# Residue-level variants of a 63-residue minibinder against an aspartyl/asparaginyl/prolyl hydroxylase domain

Target, aspartyl/asparaginy/proline hydroxylase domain-containing protein (possibly one domain of it): MTDKIKLISSGINVQPLYWALMNNPQLWNQHTMRTESPDSPHFGLDDIWIRYGKSDAAMHGEAHDSEWYEASDVLDLKPFLRDLMHAVGGDVMGGVLITRIPPGKTCKPHQDLRWHALEYQKYGLQIASAPGQAFCFEDVQFETKPGDLFWFENQSMHWVPNPTNYERITMIACIK

Starting minibinder: IRIVRFTSEEMLENIAKQALFALKTDIDAAIFFYKFFVKVAEEKGLDTLEEIKRLEKELKKKL

A model of the two together, with the target as the first chain:
């Protein structure tokens, strides 16, 4: 166990969620604020908003309550997210996103330093990945596989390159 | 989970490798990695002149 990463669970059956994503391609990029700016670490990536602030407040980086988006019902994520809250001993769910890093793309180096990142812990569920994909910090990197649930220290500098010919899909959940 | 740890010099080598790979597939990422390499090298007080010159040369070819 490192101070940057903690494996919470492994072997979660993510195949139904992966099939649900494949069957609902219209869910990707319904909101592009995180991915549209060349200055964003997420530029060129895809995402789905599950819980997030209202689009206007999120664009300005303001403090806000997260709300549920259509994709949470389409993908039937609320039962899983309730179980996740229980498993980590959480009280409040914040933002929840599904992110996709296409082959050859990178989530660029950044630190999560805004108000939300200071209050919430960040967890990742690996939905799709392949050997050679890594989640990187300055002094350590780790490879996750589908079905891994992990905590990561998002206030530290991190980046996620995808040098493989396969997509990387991760659900990120903020819980306090 | 497979975990790999780096010394400070290995960290800079890794960042440089990722920058060079990104030049092939993701020029925006390559630019981010270059700026990040320079920042980290300064913070760690490491001699990186050759690596910086190499990265700048490769970036100019793509821009």
């Amino acid at each position: 166990m490192t101070d940057k990463i903690k494996l919470i669970s492994s072997g979660i059956n993510v195949q139904p969620l992966y099939w649900a994503l494949m069957n609902n391609p219209q869910l990707w990029n319904q909101h592009t604020m995180r991915t549209e700016s060349p200055d964003s670490p997420h530029f060129g990536l895809d995402d789905i908003w599950i819980r997030y602030g209202k689009s206007d407040a999120a664009m300005h980086g303001e403090a806000h309550d997260s709300e549920w988006y259509e994709a949470s019902d389409v993908l039937d994520l609320k039962p899983f997210l309730r179980d996740l809250m229980h498993a980590v001993g959480g009280d409040v769910m914040g933002g929840v996103l599904i992110t996709r890093i296409p082959p050859g793309k990178t989530c660029k180096p950044h630190q999560d330093l805004r108000w939300h990142a200071l209050e919430y812990q960040k967890y990742g569920l690996q939905i799709a990945s392949a050997p050679g994909q890594a989640f990187c910090f300055e002094d350590v990197q780790f490879e996750t596989k589908p079905g891994d649930l992990f905590w990561f220290e998002n206030q530290s500098m991190h980046w996620v390159p995808n040098p493989t010919n396969y997509e990387r899909i991760t659900m990120i959940a903020c819980i306090k | 989970i497979r975990i790999v740890r780096f010394t400070s010099e290995e960290m800079l080598e890794n960042i440089a490798k990722q920058a060079l790979f990104a030049l092939k597939t993701d020029i925006d990422a390559a630019i981010f990695f270059y700026k990040f390499f320079v920042k980290v090298a300064e913070e760690k007080g490491l001699d990186t002149l050759e690596e910086i010159k190499r990265l700048e040369k490769e970036l100019k070819k793509k821009l």

## The site and the starting interface

All structures and binding effects described here were computed; none was measured. Whether any of these designs binds in reality is unknown.

In the starting model, the binder met the target through one strand, two helices and the loop between them. Strand 1 of the binder ran alongside a target strand, with backbone hydrogen bonds from binder R2 to target E143 and from binder V4 to target Q141. Just after the strand, F6 made another to target D139, and its ring lay against D139, V140 and Q141. Helix 1 passed over target W159, which was contacted by binder I15 and Q18, while F21 reached P163. At the turn between the helices, T25 and D26 met target residues G104, K105 and T106. Helix 2 placed A29, F32, F33 and F36 over a mostly hydrophobic patch that included target P109, M157 and W159, with K108 at its edge.

Each variant below carried two mutations and was compared with the current lead, meaning the best design up to that point. Because the mutations were made in pairs, an outcome belongs to the pair unless another variant separates the two.

## Strand 1 and the helix surfaces beside it

The first variant combined R2K, in strand 1, with F33W, in helix 2. It underperformed the starting design in silico by a large margin, and the starting design remained the current lead. R2 had paired with target E143 through its backbone and rested against the same residue, while F33 had sat on T106, P109 and W159. The model of the variant did not settle into a reliable arrangement, so its new contacts cannot be read. One possible reason is that the larger tryptophan side chain did not fit where phenylalanine had been.

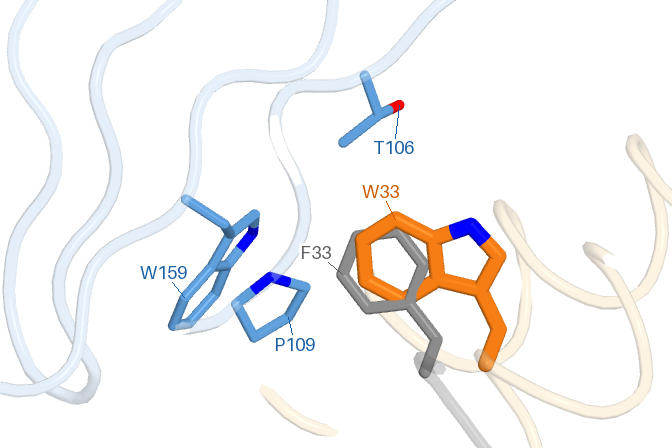
Close-up of F33W with target residues T106, P109 and W159; the old side chain is gray, the new one orange and the target's residues blue. Each close-up shows one of several predicted models, with close polar atoms joined by dashes; the description keeps to bonds found in a majority of the models.

The next variant paired I3L, in strand 1, with M11S, at the start of helix 1. Its predicted binding was stronger than that of the starting design, so both mutations were carried forward in a new current lead. I3 had made only slight contact with the target, whereas L3 lay against T2, V140 and F142. M11 had rested on E138; S11 instead formed a side-chain hydrogen bond to the backbone of E138. Nearby, R2 gained contact with F142 and a side-chain hydrogen bond to the backbone of E143, though it also came close to the like-charged K145, and I1 gave up its contacts with L7, F142 and T144. The added hydrophobic contact at position 3 may have helped, but the pair does not show how much each mutation contributed.

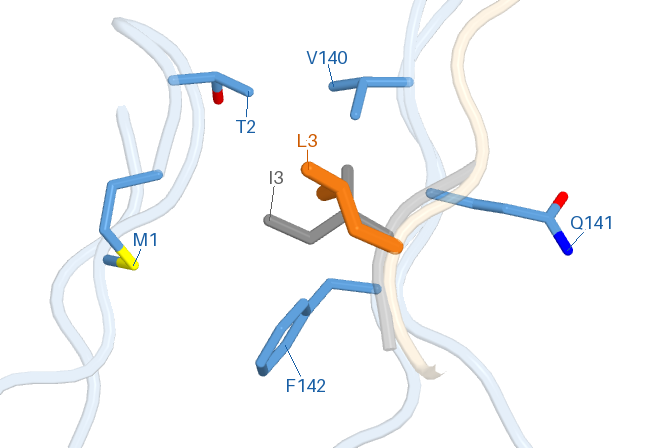
Close-up of I3L with target residues M1, T2, V140, Q141 and F142.

F6A, just after strand 1, was then tried with A29K, in helix 2. This variant was expected to reduce affinity greatly, and neither mutation was kept. F6 had covered D139, V140 and Q141 as well as making its backbone hydrogen bond to D139, and A29 had been a small residue nestled against T106 and K108. No dependable pose emerged for the variant. Alanine offers far less hydrophobic surface than phenylalanine, which is a plausible contributor, although A29K could equally have been responsible.

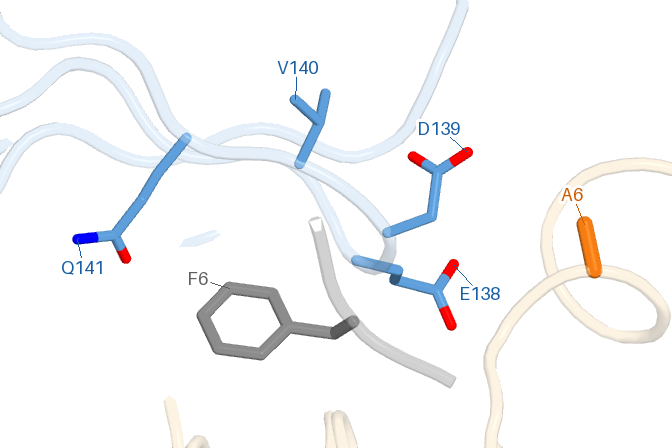
Close-up of F6A, with the variant laid onto the earlier design's pose, and target residues E138, D139, V140 and Q141.

## Helix 1 and helix 2 around W159

One variant joined N14A, in helix 1, to F36L, in helix 2. Its predicted binding was essentially level with that of the current lead, which stayed in place. N14 had made only marginal contact with Q141 and W159, and A14 made no lasting contact at all. F36 had covered P109, E138, M157 and W159; L36 kept all of these except E138, which V40 now touched instead. Leucine is also hydrophobic, which probably explains why it could stand in for phenylalanine on this patch.

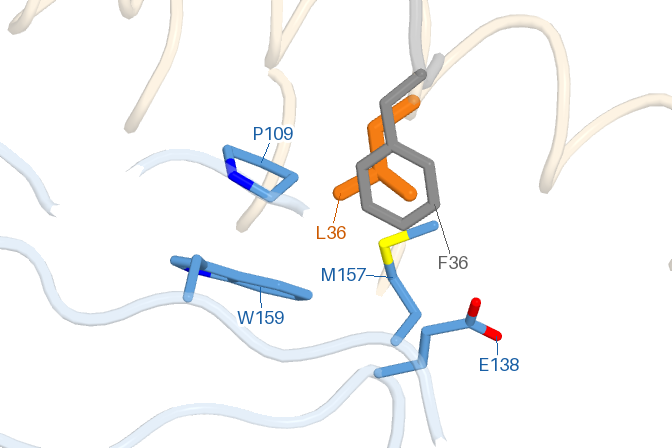
Close-up of F36L with target residues P109, E138, M157 and W159.

The same two positions were changed again, this time to N14S and F36W. In silico, this variant underperformed the current lead by a wide margin and was set aside. The contacts do not account for so large a drop. W36 touched the same target residues as F36, and S14 lost only a marginal contact with W159. Strand 1 did shift: R2 lost its contact with F142 and its side-chain hydrogen bond to the backbone of E143, while I1 regained L7 and F142. Whether that shift mattered is unclear.

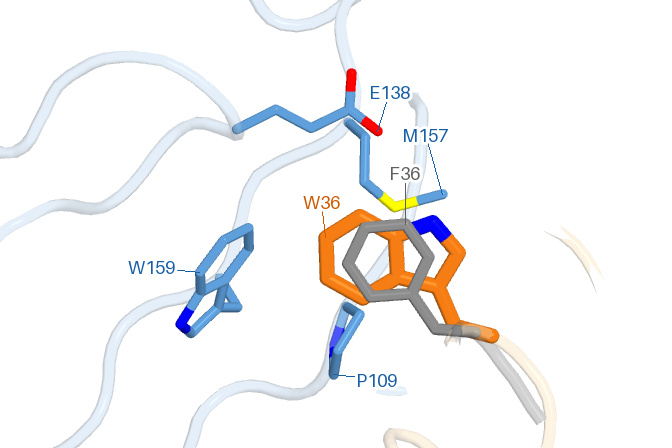
Close-up of F36W with target residues P109, E138, M157 and W159.

## The turn at D26 and its neighbours

D26G, in the turn between the helices, was combined with F32L, in helix 2. Predicted binding was much weaker, and the current lead did not change. The side chain of D26 had formed a hydrogen bond to the backbone of T106 and rested against K105; F32 had covered D39, S40, P41 and K108. The variant had no trustworthy modelled pose to compare. Glycine has no side chain with which to replace the contacts of aspartate, a likely part of the loss, but F32L may also have contributed.

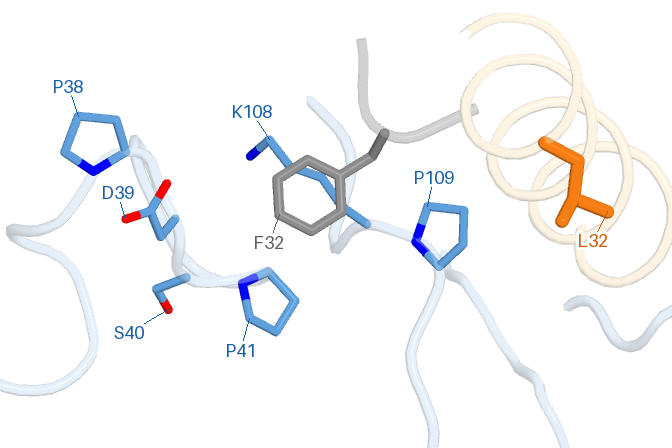
Close-up of F32L, with the variant laid onto the earlier design's pose, and target residues P38, D39, S40, P41, K108 and P109.

Next came S11N, in helix 1, together with D26N, in the turn. The pair was expected to reduce affinity severely, so S11 and D26 were both retained. S11 had supplied the side-chain hydrogen bond to the backbone of E138, and D26 its contacts with K105 and T106. Again the model gave no clear placement. Asparagine is similar in size to aspartate but lacks its negative charge, which may have mattered beside the positively charged K105.

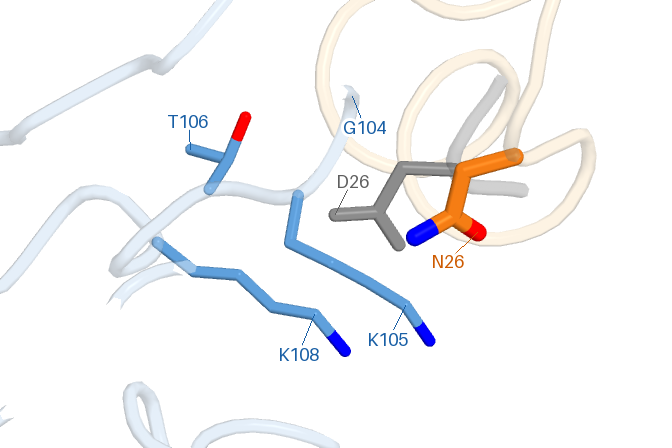
Close-up of D26N with target residues G104, K105, T106 and K108.

R2Y, in strand 1, was tested alongside D26E, in the turn. The result was a far weaker predicted complex than the current lead, which was left as it was. In that lead, the side chain of R2 formed a salt bridge with D148 and a hydrogen bond to the backbone of E143, despite lying near K145. The variant's own contacts could not be resolved. Tyrosine cannot supply the positive charge that arginine had offered D148, a possible cause. D26E kept the negative charge but lengthened the side chain, and its share of the loss is unknown.

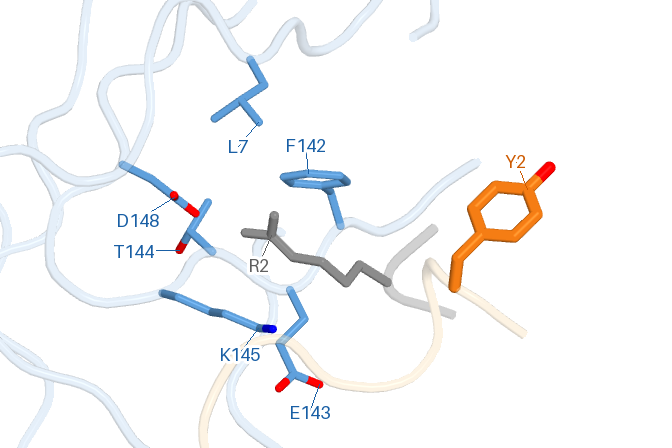
Close-up of R2Y, with the variant laid onto the earlier design's pose, and target residues L7, F142, E143, T144, K145 and D148.

Another variant carried D26M, in the turn, and A29D, one helical turn or so further along in helix 2. It fell far behind the current lead in silico, and neither mutation was adopted. The positions being altered were the contact with K105 and T106 on one side and the close approach to T106 and K108 on the other. The binder was not placed with any certainty. Methionine is uncharged and a poor substitute for aspartate next to K105, which may be part of the explanation.

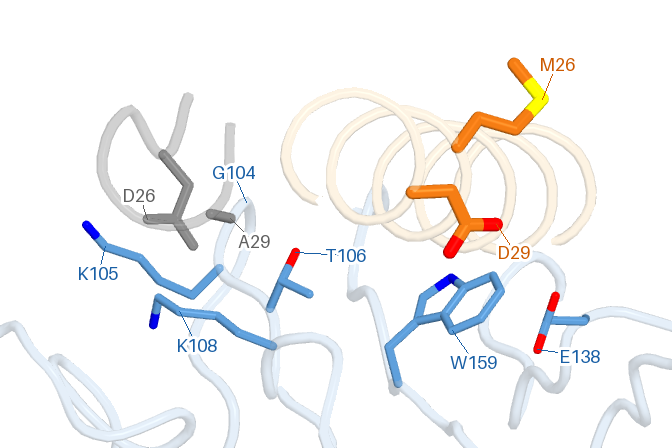
Close-up of D26M and A29D, with the variant laid onto the earlier design's pose, and target residues G104, K105, T106, K108, E138 and W159.

## Helix 2 over P109, K108 and W159

F33Q and V40L, both in helix 2, formed the next pair. Predicted binding was much weaker than for the current lead, which therefore stood. F33 had rested on T106, P109 and W159, whereas V40 had only grazed E138. The variant's pose was too uncertain to show what replaced these contacts. Glutamine is polar and was probably a poor match for a position facing proline and tryptophan.

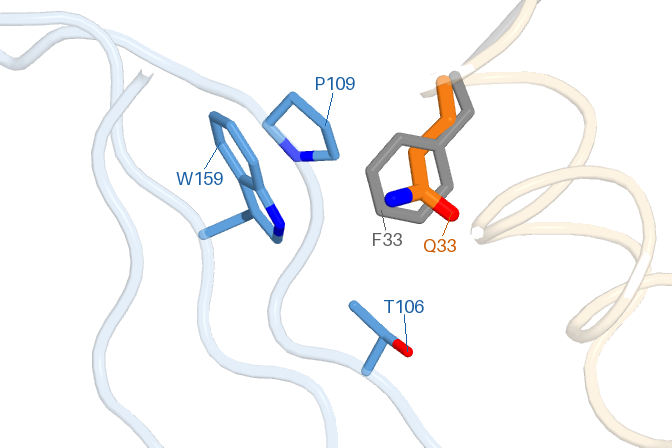
Close-up of F33Q, with the variant laid onto the earlier design's pose, and target residues T106, P109 and W159.

A29S and F36Y, again both in helix 2, were then introduced together. The variant was expected to reduce affinity, though less drastically than many of the others, and it was not carried forward. S29 gained a hydrogen bond to K108 but lost contact with T106. Y36 still lay against P109, M157 and W159 but no longer reached E138, and Q18 in helix 1 lost its hydrogen bond to W159. The hydroxyl group of tyrosine adds polarity on a mainly hydrophobic patch, which may have been unfavorable.

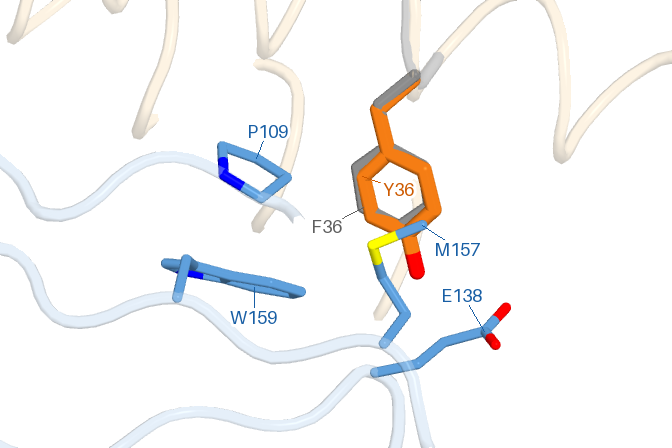
Close-up of F36Y with target residues P109, E138, M157 and W159.

R2H, in strand 1, was paired with F32L, in helix 2. The variant underperformed heavily in silico, leaving R2 and F32 in the current lead. The contacts at stake were those of R2 with F142, E143 and D148, and those of F32 with D39, S40, P41 and K108. No firm pose was obtained. Histidine is mostly uncharged near neutral pH, so it may have been a weak replacement for arginine near D148, but F32L is an equally possible source of the loss.

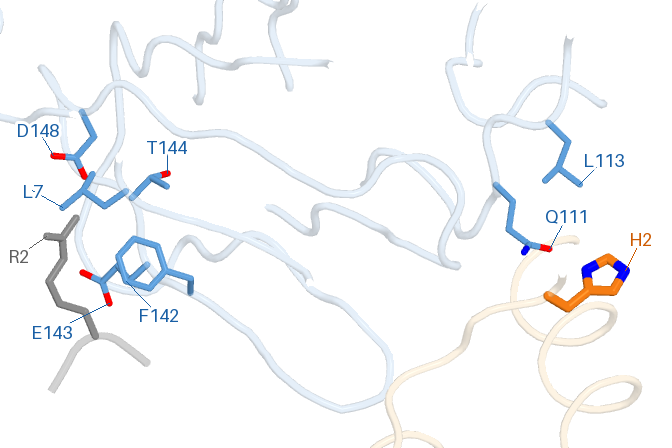
Close-up of R2H, with the variant laid onto the earlier design's pose, and target residues L7, Q111, L113, F142, E143, T144 and D148.

The neighbouring residues of helix 2 were next changed together, as F32W and F33L. This variant outperformed the current lead in silico and replaced it, so both mutations were carried forward. W32 kept the contacts of F32 with D39, S40, P41 and K108 and added P109. L33 kept P109 but gave up T106 and W159. In strand 1, I1 gained I5, L7 and F142, while R2 lost its contact with F142 and its side-chain hydrogen bond to the backbone of E143. The broader aromatic surface of tryptophan may have favored the first change, but the two mutations were never separated.

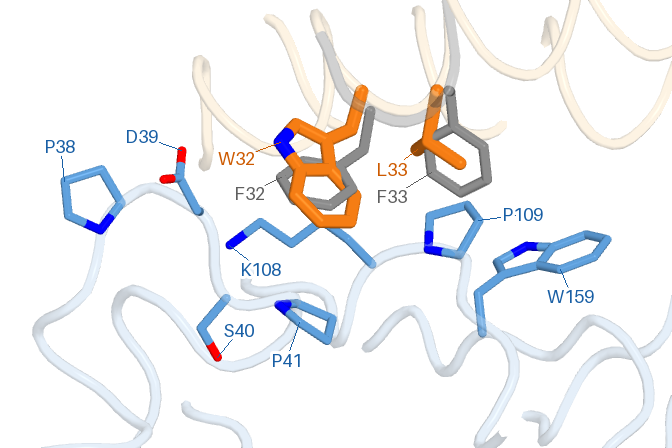
Close-up of F32W and F33L with target residues P38, D39, S40, P41, K108, P109 and W159.

F36L, in helix 2, returned with a different partner, L49E, in a loop. Predicted binding was about equal to that of the new lead, which was retained. L36 again kept P109, M157 and W159 and lost E138, while V40 picked up E138 and L33 touched W159. Position 49 had no lasting contact with the target before or after the mutation. As before, the hydrophobic character shared by leucine and phenylalanine probably explains the small effect.

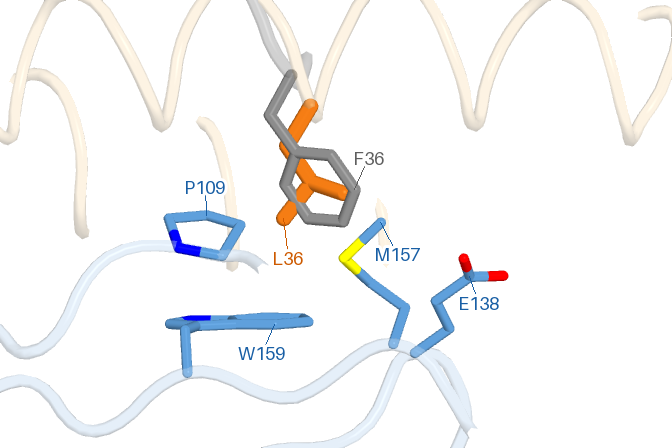
Close-up of F36L with target residues P109, E138, M157 and W159.

A29V and F36R, both in helix 2, came next. Predicted binding was far weaker, and the pair was dropped. V29 still touched T106 and K108, so the listed contacts showed little change there. R36 formed a salt bridge with E138 but lost P109, M157 and W159, and I1 lost its contacts with I5, L7 and F142. A charged side chain was likely a poor exchange for a hydrophobic one on this patch, even with a salt bridge gained.

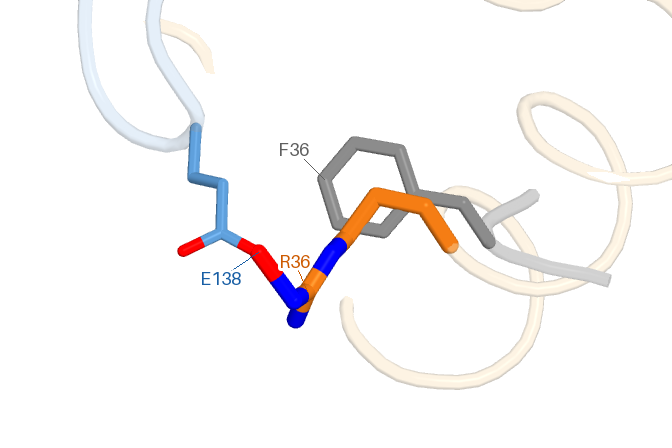
Close-up of F36R, with the old binder laid onto the new pose, and target residue E138.

## Strand 1, helix 1 and the turn

V4Q, in strand 1, was combined with D26S, in the turn. The variant was expected to reduce affinity by a large amount, and the current lead was unaltered. V4 had contributed a backbone hydrogen bond to Q141, and D26 its side-chain hydrogen bond to the backbone of T106 and its contact with K105. The modelled arrangement was unreliable. Serine is smaller than aspartate and uncharged, so it may have lost much of what D26 provided, though V4Q cannot be excluded as a cause.

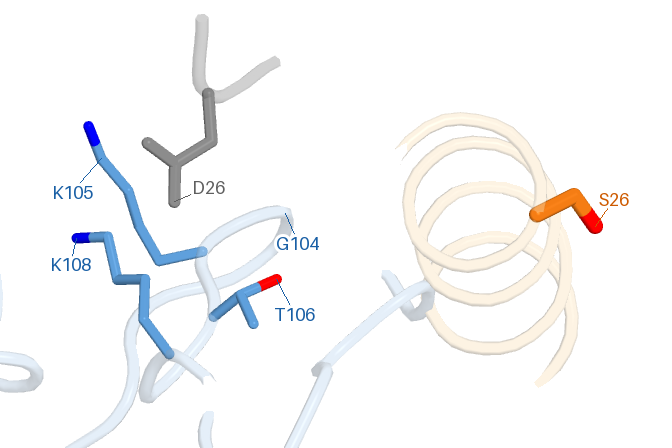
Close-up of D26S, with the variant laid onto the earlier design's pose, and target residues G104, K105, T106 and K108.

F6M, just after strand 1, was tried with N14Y, in helix 1. Predicted binding was practically unchanged, and the lead was kept. M6 retained the backbone hydrogen bond to D139 and contact with Q141, but lost its side-chain contacts with D139 and V140. Y14 kept the hydrogen bond to Q141 and added contacts with Q141 and C136. Methionine is hydrophobic like phenylalanine, which may be why the change at position 6 was tolerated.

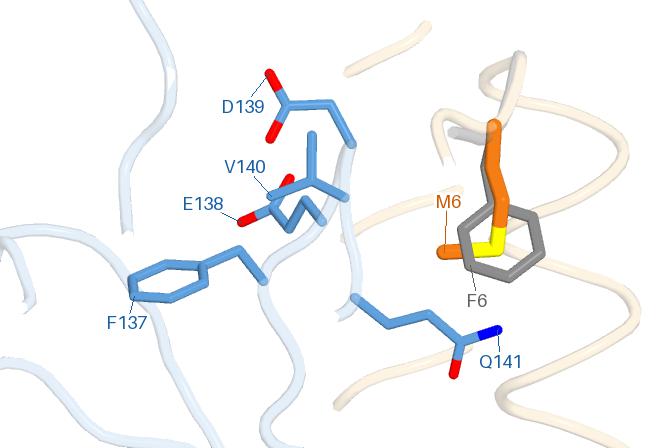
Close-up of F6M with target residues F137, E138, D139, V140 and Q141.

R5K, in strand 1, and T25N, at the end of helix 1, were introduced together. Predicted binding was weaker, and both original residues stayed. R5 had rested on T2, but K5 made only slight contact there and with D139 and V140. T25 had formed a side-chain hydrogen bond to the backbone of G104; N25 lost it and only skimmed G104 and K105. The loss of that polar contact is one plausible reason for the result.

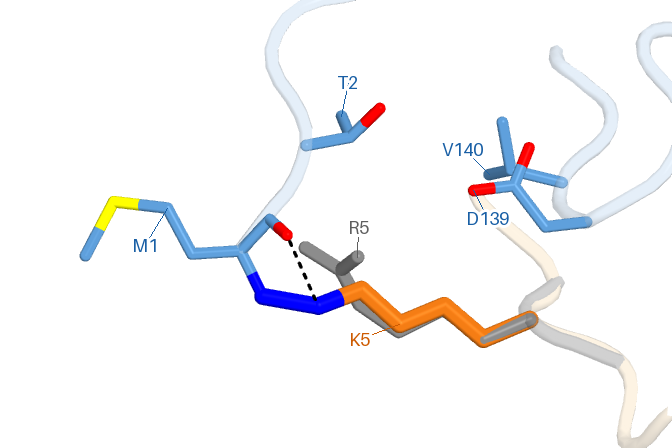
Close-up of R5K with target residues M1, T2, D139 and V140.

R2K, in strand 1, was also combined with A29L, in helix 2. This variant greatly underperformed the current lead in silico and was not adopted. R2 had kept its backbone hydrogen bond to E143, and A29 its contacts with T106 and K108. No convincing pose was found. Leucine is considerably bulkier than alanine and may have been too large for the space beside T106 and K108.

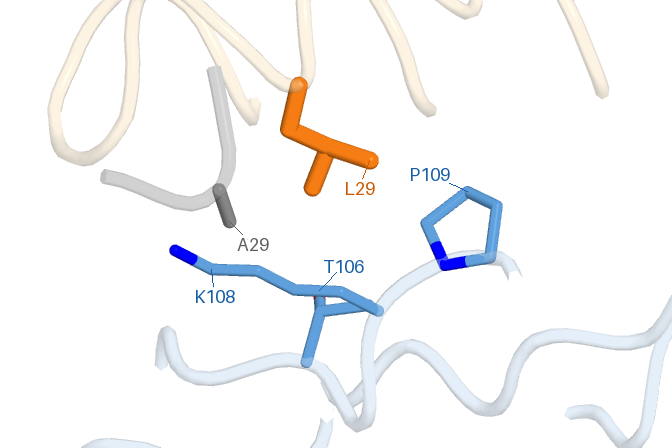
Close-up of A29L with target residues T106, K108 and P109.

## The final interface

The best design overall was therefore the one that combined I3L, M11S, F32W and F33L. Its predicted binding was far stronger than that of the starting design, and its modelled interface was confident.

Final minibinder: IRLVRFTSEESLENIAKQALFALKTDIDAAIWLYKFFVKVAEEKGLDTLEEIKRLEKELKKKL

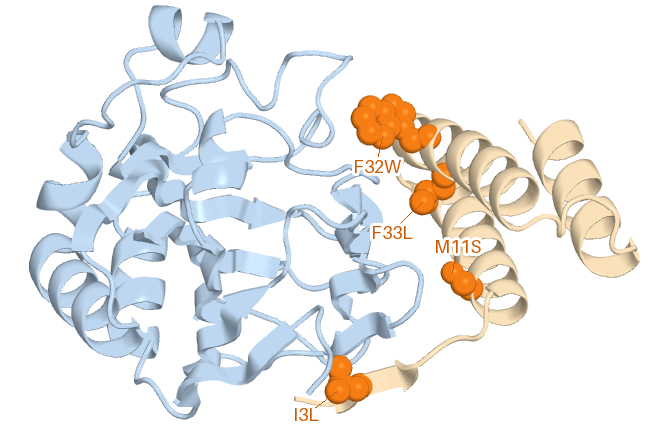
The whole final complex, with the target pale blue, the binder pale orange and the side chains that differ from the starting design shown as orange spheres.

## What this target asks of a binder

The predictions favored a strand that pairs with the target's backbone at D139, Q141 and E143, followed by two helices that cover W159 and P109. Along the strand, leucine at position 3 belonged to an improving pair. Arginine at position 2 was never replaced without a large predicted loss, whether by lysine, tyrosine or histidine, though always alongside another mutation. Position 6 appeared to need a sizeable hydrophobic side chain: methionine was tolerated, while alanine appeared only in a much weaker pair.

In the turn, aspartate at position 26 is best left alone. Glycine, asparagine, glutamate, methionine and serine all came with large predicted losses, consistent with a need for both the charge and the length of aspartate near K105 and T106, although no variant tested D26 by itself. T25 is also worth keeping for its hydrogen bond to G104. Serine at position 11 suited the backbone of E138, while position 14 was more permissive, accepting alanine or tyrosine.

On helix 2, position 29 favored alanine, since every larger residue tried there accompanied a weaker prediction. Tryptophan at 32 and leucine at 33 worked as a pair over P109 and the D39 to P41 loop, whereas leucine at 32, and tryptophan or glutamine at 33, appeared only in much weaker variants. Position 36 called for a hydrophobic side chain, with phenylalanine and leucine about equal. Tyrosine, tryptophan and arginine there all came with losses, and for tryptophan the contacts offered no explanation.

The predictions therefore advise against polar or charged side chains facing P109, M157 and W159, bulk at position 29, and changes to R2 or D26. Single mutations would be needed to settle which member of each pair was responsible.